Substitutions in a nanobody against a DUF1844 protein

The target is a DUF1844 domain-containing protein from Actinomycetota.

Target sequence: MSDDFLGDELDGSGHADGDSTALSEAQAALDDARRRIAEAPAQVVVVNHVMGLYELAAIHLSSTPPKLTEASLAIDAMAAIVERLGERLGEHTETMRDALGNIQMVFVALQSKQG

Starting nanobody, numbered sequentially along the chain: QVQLVESGGGLVQPGGSLRLSCVASGFLALLNPYFPMGWFRQAPGKEREGLSRIRGISDGSTSYSDSVKGRFTISRDNAKNTVYLQMNSLKPEDTAVYYCARSNSFWPYAPDDAYWGQGTQVTVSS

Folding the sequences together gives this model.
Amino acid sequence: MSDDFLGDELDGSGHADGDSTALSEAQAALDDARRRIAEAPAQVVVVNHVMGLYELAAIHLSSTPPKLTEASLAIDAMAAIVERLGERLGEHTETMRDALGNIQMVFVALQSKQG
Amino acid sequence: QVQLVESGGGLVQPGGSLRLSCVASGFLALLNPYFPMGWFRQAPGKEREGLSRIRGISDGSTSYSDSVKGRFTISRDNAKNTVYLQMNSLKPEDTAVYYCARSNSFWPYAPDDAYWGQGTQVTVSS
Repeated sequence: MSDDFLGDELDGSGHADGDSTALSEAQAALDDARRRIAEAPAQVVVVNHVMGLYELAAIHLSSTPPKLTEASLAIDAMAAIVERLGERLGEHTETMRDALGNIQMVFVALQSKQG
Repeated sequence: QVQLVESGGGLVQPGGSLRLSCVASGFLALLNPYFPMGWFRQAPGKEREGLSRIRGISDGSTSYSDSVKGRFTISRDNAKNTVYLQMNSLKPEDTAVYYCARSNSFWPYAPDDAYWGQGTQVTVSS
């Protein structure tokens, strides 16, 4: 498994509430997700979580007005992981460092407009 | 607010070429360099079909459906927050509305489609 698009098809594995068929489908979806995580290299899964923190920061920085306190938590969490792991992020190392630098720069620019 | 805007569609003769653009704004512009983007199309009475994808975070590698491989090329200009689809050797069968999308899920939590543009019409006719 990779951290990119999970294929070109838009397969709706929807979940319905409120009956035994819906519960069985929800359980199967959870089991399938657990299997995919167990089969993926940990590095790939970790990078996906780091990019989730980037997205969380981007969402808060793009709010009107920007939610700087919320964004800073996400950015600091991302920074902690990227800086601690360093080259253990393998082929993604430079991309993660670039992303962190970019979102930090956006944060600083928005913070400087604070009155 | 947040949007993807396609452009570059139009009428072209068979064998011709078009270049579509997809411009991201808002928080999608912050995501664009790092997240996958894709091109899709929908012809009248048919289901939407995935055509091409460009990966963000790993290395910007590209993939194509069999129907367009060798004829279409996806590319990205991060400075302009723009993804392109170069379409060559166009056929009448390529007539459709073309959409760009950030189609991304946090693996393994495969969410549905995230963000779509409004589409641009491409018509291949003599």

All structures and binding effects described here are computed predictions, and none has been measured.

The first mutant carries Y34->N in the nanobody's CDR1, and predicted binding is weaker. A large aromatic side chain gives way to a short amide, but neither sequence can be placed on the target with confidence, so no contacts explain the difference. The starting design remains the parent sequence.

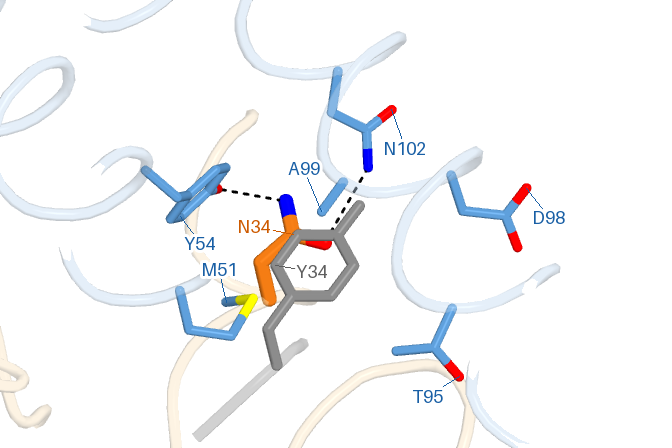
Y34->N, with the old side chain in gray, the new one in orange, and target residues including M51, Y54 and D98 in blue. Throughout, dashed lines are the polar contacts of just the one model drawn; only those that persist from model to model count as bonds in the text.

The double substitution F35->P/P108->G, in CDR1 and CDR3, is predicted to weaken binding. It removes an aromatic ring and changes the backbone freedom of both loops. Again there is no reliable model of the complex, and the loss cannot be assigned to either change.

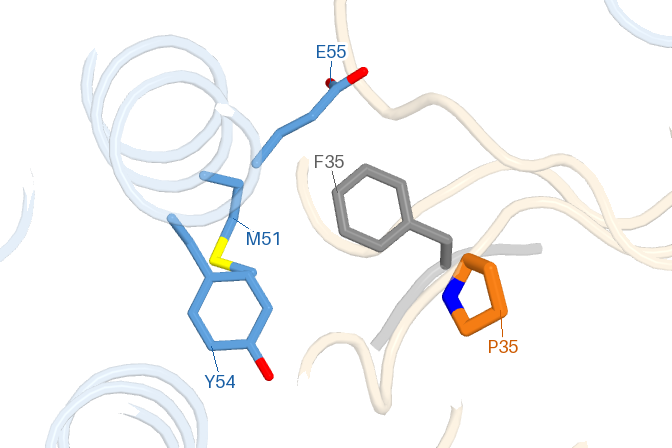
The F35->P substitution beside target M51, Y54 and E55.

W107->F in CDR3 is expected to enhance affinity. The nanobody now takes up a well-defined position, with F107 just grazing N48 on a target helix. So light a contact hardly explains the gain, though the smaller ring may fit where the bulkier indole does not. This mutant becomes the parent sequence.

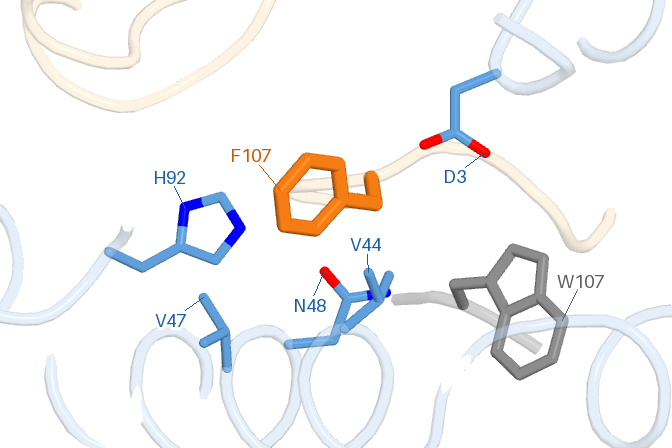
W107->F near target V44, V47, N48 and H92, with the old binder laid onto the new pose.

With F107->R at the same position, predicted binding is much weaker. Where the phenylalanine brushes target N48, the arginine version has no dependable placement. A flexible, charged side chain is probably a poor replacement for a compact nonpolar ring here, and F107 stays.

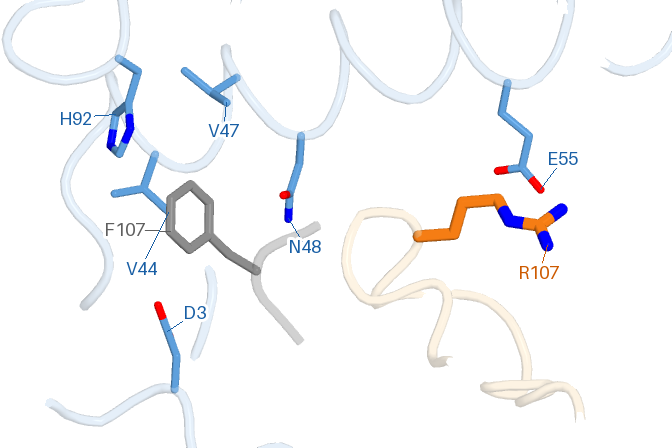
F107->R superimposed on the parent's pose, near target V44, V47, N48 and H92.

Next door in CDR3, F106->L has a negative predicted effect. The parent's ring rests against target M51, whereas the mutant cannot be confidently docked. Methionine packs well against aromatic faces, and leucine, although hydrophobic, may lack the flat surface this spot needs.

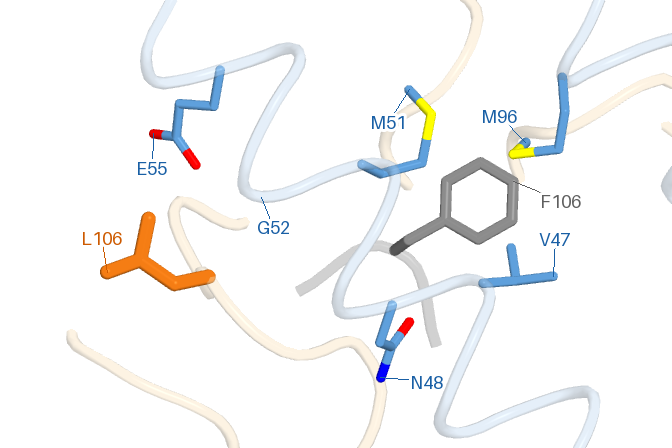
F106->L overlaid on the parent's pose, with target V47, N48, M51 and M96.

Y34->R makes the nanobody much less likely to bind, by the model. In the parent sequence, this CDR1 tyrosine lies against the target's helical residues M51, Y54, T95 and A99 and hydrogen bonds to target D98. Arginine could in principle pair with that aspartate, yet no convincing complex forms, which suggests that charge cannot replace the tyrosine's fit.

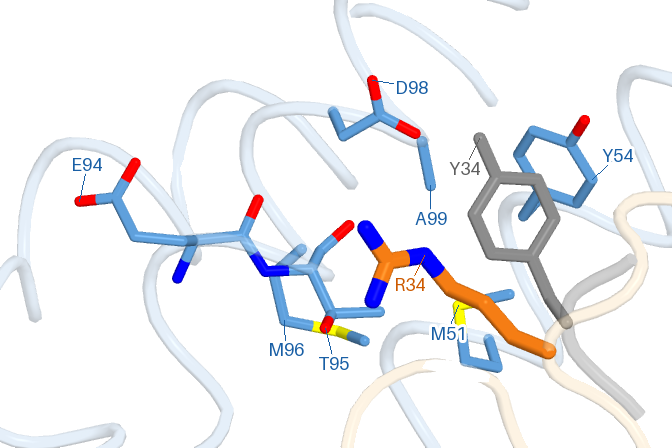
Y34->R placed on the parent's pose, among target M51, Y54, T95, D98 and A99.

The CDR3 pair F106->L/P108->H is predicted to weaken binding greatly. Beforehand, F106 sits on target M51 and P108 skims target R36; afterwards, the binding geometry is uncertain. Since F106->L alone costs less in the same parent, the histidine seems to add a penalty, perhaps through its bulk or the loss of proline's restraint on the loop.

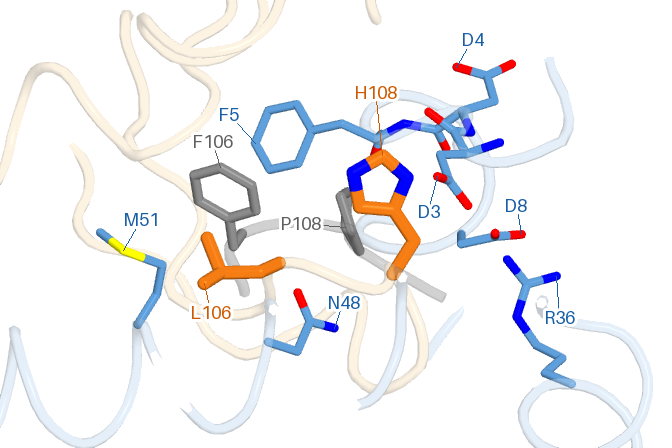
F106->L/P108->H laid onto the parent's pose, with target D8, R36, N48 and M51 among the residues shown.

In CDR1, F35->R is expected to reduce affinity. F35 is another ring in contact with target M51, and with arginine the model no longer settles on a binding position. The likely problem is that a charge has entered the hydrophobic cluster around that methionine.

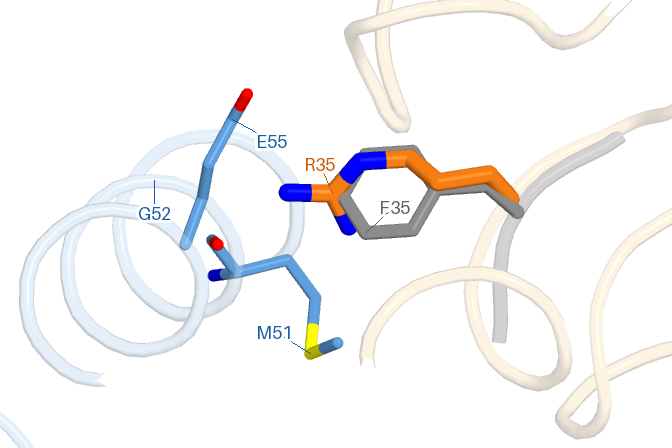
F35->R superimposed on the parent's pose, beside target M51, G52 and E55.

Predicted binding is stronger with P111->G in CDR3. The proline has no persistent contact with the target, and the glycine only brushes target D8. However, the nanobody shifts, so that its F106 gains packing against target T95 and its D112 forms a salt bridge with target R36. A more flexible backbone plausibly lets the loop seat its other residues better. G111 joins F107 in the parent sequence.

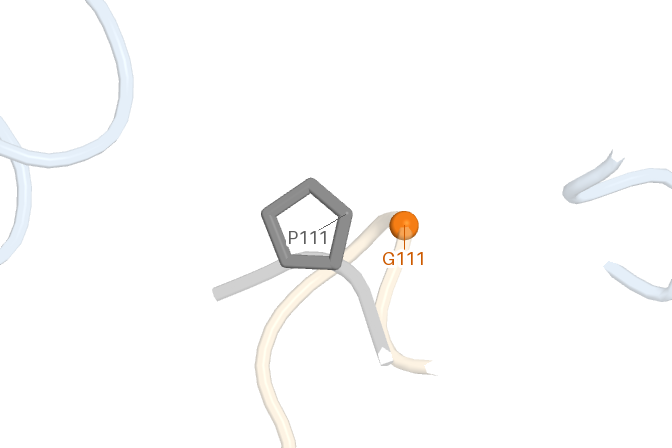
P111->G, with no target residue close enough to be drawn.

For Y34->F in CDR1, the predicted effect is strongly negative. The tyrosine packs against target M51, Y54, T95, D98 and A99 and hydrogen bonds to D98, while the mutant has no trustworthy placement. Only a hydroxyl has been removed, which points to that hydrogen bond as important. Together with the asparagine and arginine results, this suggests that the site needs both the ring and its polar tip.

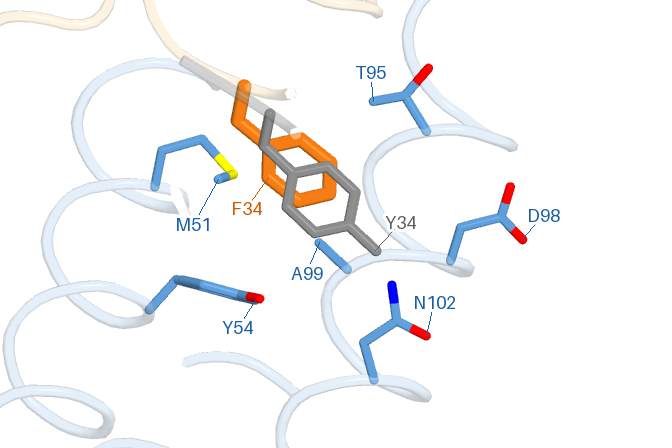
Y34->F with target M51, Y54, T95, D98 and A99.

I57->G in CDR2 is predicted to strengthen binding. Isoleucine makes no lasting contact, and glycine comes only into glancing contact with target T95. The nanobody moves, and its Y34 stops packing against T95. These contacts do not account for the gain, although losing a branched side chain may let the loop relax. G57 is carried forward in the parent sequence.

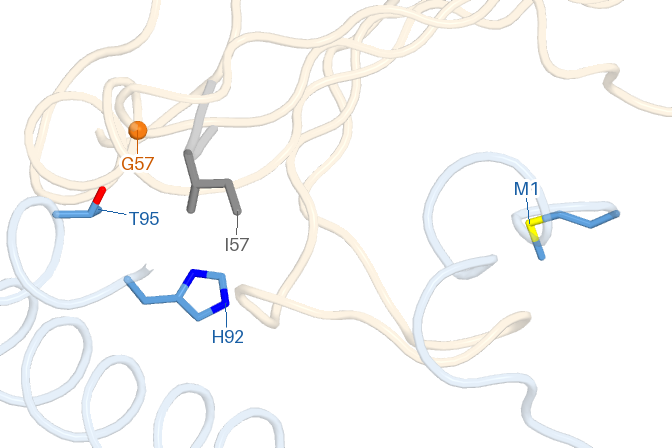
I57->G near target M1, H92 and T95.

Also in CDR2, R55->G is expected to reduce affinity sharply. Neither the arginine nor the glycine holds a steady contact with the target. The binding position changes, and nanobody S58 even gains a hydrogen bond to target T95, so the contacts leave the loss unexplained. R55 may support the shape of the binding loops, and it is retained.

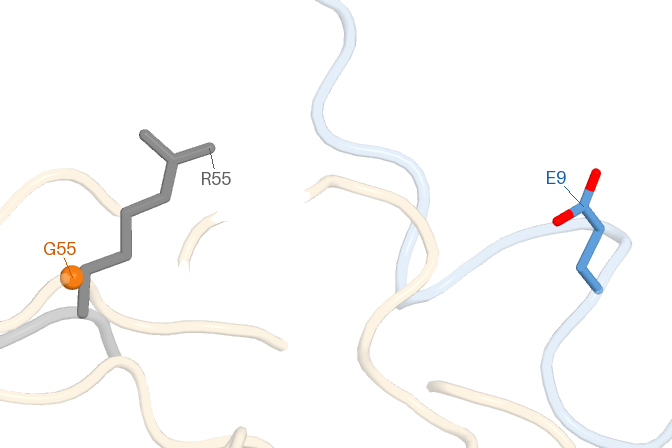
R55->G with target E9.

The CDR1 mutant F35->W is less likely to bind, by the model. Phenylalanine packs against target M51, and tryptophan extends this to target Y54 and E55. Elsewhere, nanobody S58 gains a hydrogen bond to target T95, but F106 loses its packing on that threonine and nanobody Y115 loses its hydrogen bond to target E55. The larger ring appears to make its extra contacts at the expense of CDR3.

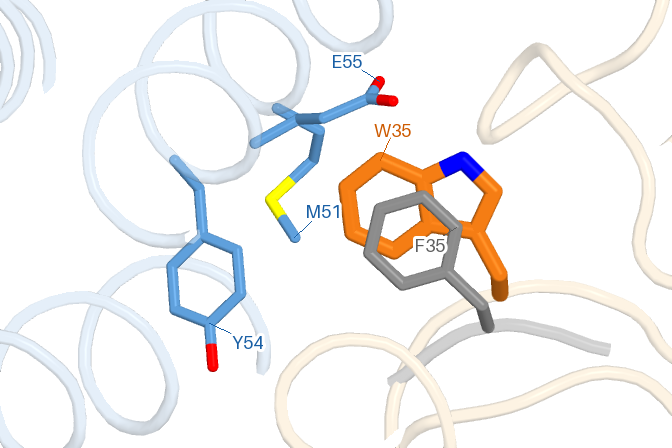
F35->W beside target M51, Y54 and E55.

A101->D, at the base of CDR3, gives much weaker predicted binding. Alanine lightly touches target L6, while aspartate finds no stable partner on the target. As the nanobody repositions, its L31 gains packing on target A58 and its R53 loses packing on target F5. A carboxylate may be hard to accommodate where a methyl group sits near a leucine.

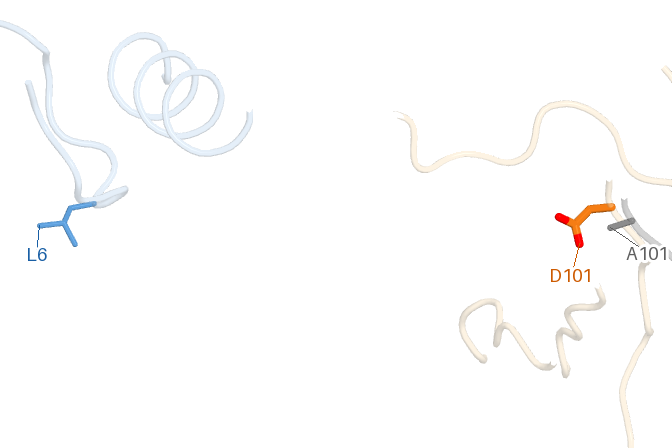
A101->D with target L6.

F107->L in CDR3 is predicted to weaken binding substantially. In the current parent sequence, F107 is well enclosed by target E9, V44, V47, N48 and H92, and it makes a backbone hydrogen bond with N48. With leucine, the complex is poorly defined. Since tryptophan and arginine also rank below phenylalanine, the site seems to select an aromatic ring of modest size.

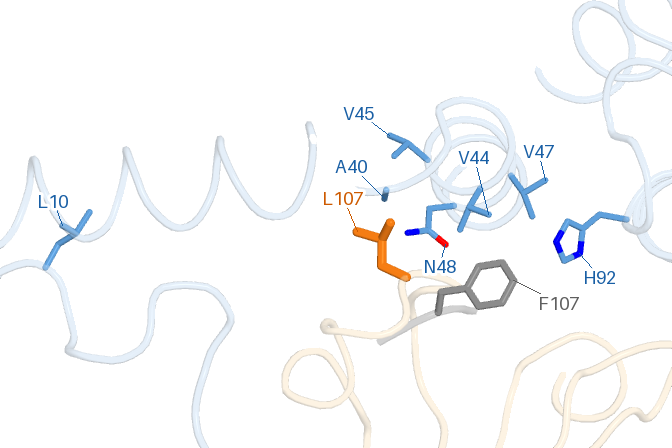
F107->L among target L10, V44, V47, N48 and H92.

The predicted effect of N104->G/D113->Y, both in CDR3, is positive. Position 104 grazes target E55 before and after, and position 113 has no consistent target contact in either form. The nanobody shifts, but the contacts offer no clear explanation. Added flexibility or the removal of a negative charge could help, and neither substitution can be credited alone. Both enter the parent sequence.

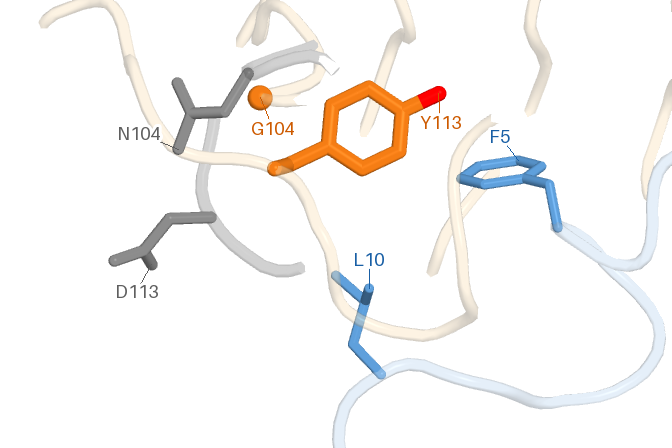
N104->G/D113->Y with target F5 and L10.

With F106->P in CDR3, the nanobody is far less likely to bind, by the model. F106 now nestles against target V47, M51, T95 and M96 and makes a backbone hydrogen bond with target N48, whereas the proline mutant cannot be reliably positioned. Proline removes the ring, lacks an amide hydrogen and constrains the backbone, so it probably disturbs both packing and hydrogen bonding. That would fit the milder loss seen earlier with leucine.

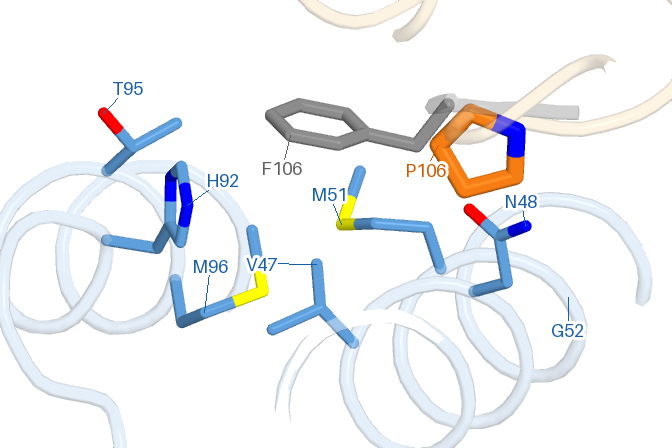
F106->P overlaid on the parent's pose, with target V47, N48, M51, T95 and M96.

The best design of the series carries I57->G/N104->G/W107->F/P111->G/D113->Y. Its predicted binding is much stronger than that of the starting nanobody, and its interface is modelled with confidence.

Its sequence is: QVQLVESGGGLVQPGGSLRLSCVASGFLALLNPYFPMGWFRQAPGKEREGLSRIRGGSDGSTSYSDSVKGRFTISRDNAKNTVYLQMNSLKPEDTAVYYCARSGSFFPYAGDYAYWGQGTQVTVSS

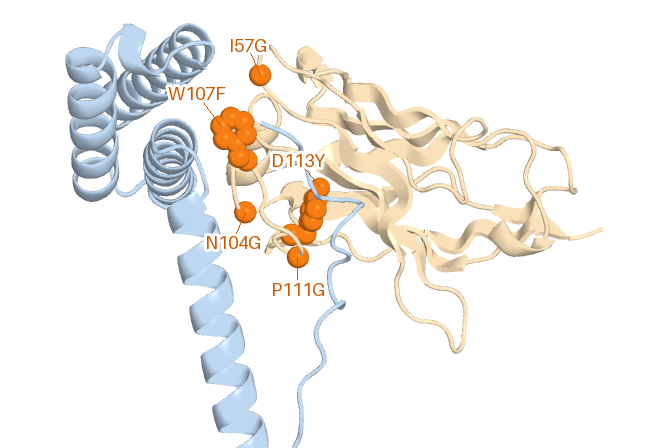
The whole final complex, with the target in pale blue, the nanobody in pale orange, and the side chains that differ from the start as orange spheres.

Against this target, the predictions favor a cluster of aromatic side chains on the helical surface around target M51. Nanobody Y34, F35 and F106 all meet that methionine, and F107 lies alongside on target M1, V44, V47, N48 and H92. Position 34 does best as tyrosine, which can hydrogen bond to target D98. Positions 35, 106 and 107 do best as phenylalanine, the latter two also making backbone hydrogen bonds with target N48.

Around this core, the modelled interface has hydrophobic F27, L30 and L31 of CDR1 lying along the target helix from Y54 to S62. Nanobody R53 and R102 form salt bridges with target D3 and E55, respectively, and nanobody Y115 also hydrogen bonds to E55, though none of these positions is varied here. The predictions also favor glycine at nanobody positions 57 and 111, and G104 together with Y113, possibly because they help the loops settle.

Glycine is not favored everywhere, since nanobody R55 is best kept despite having no steady target contact. The predictions also argue against aspartate at nanobody position 101, arginine at 34, 35 or 107, leucine at 106 or 107, tryptophan at 35 or 107, proline at 106, and even the loss of the hydroxyl from Y34.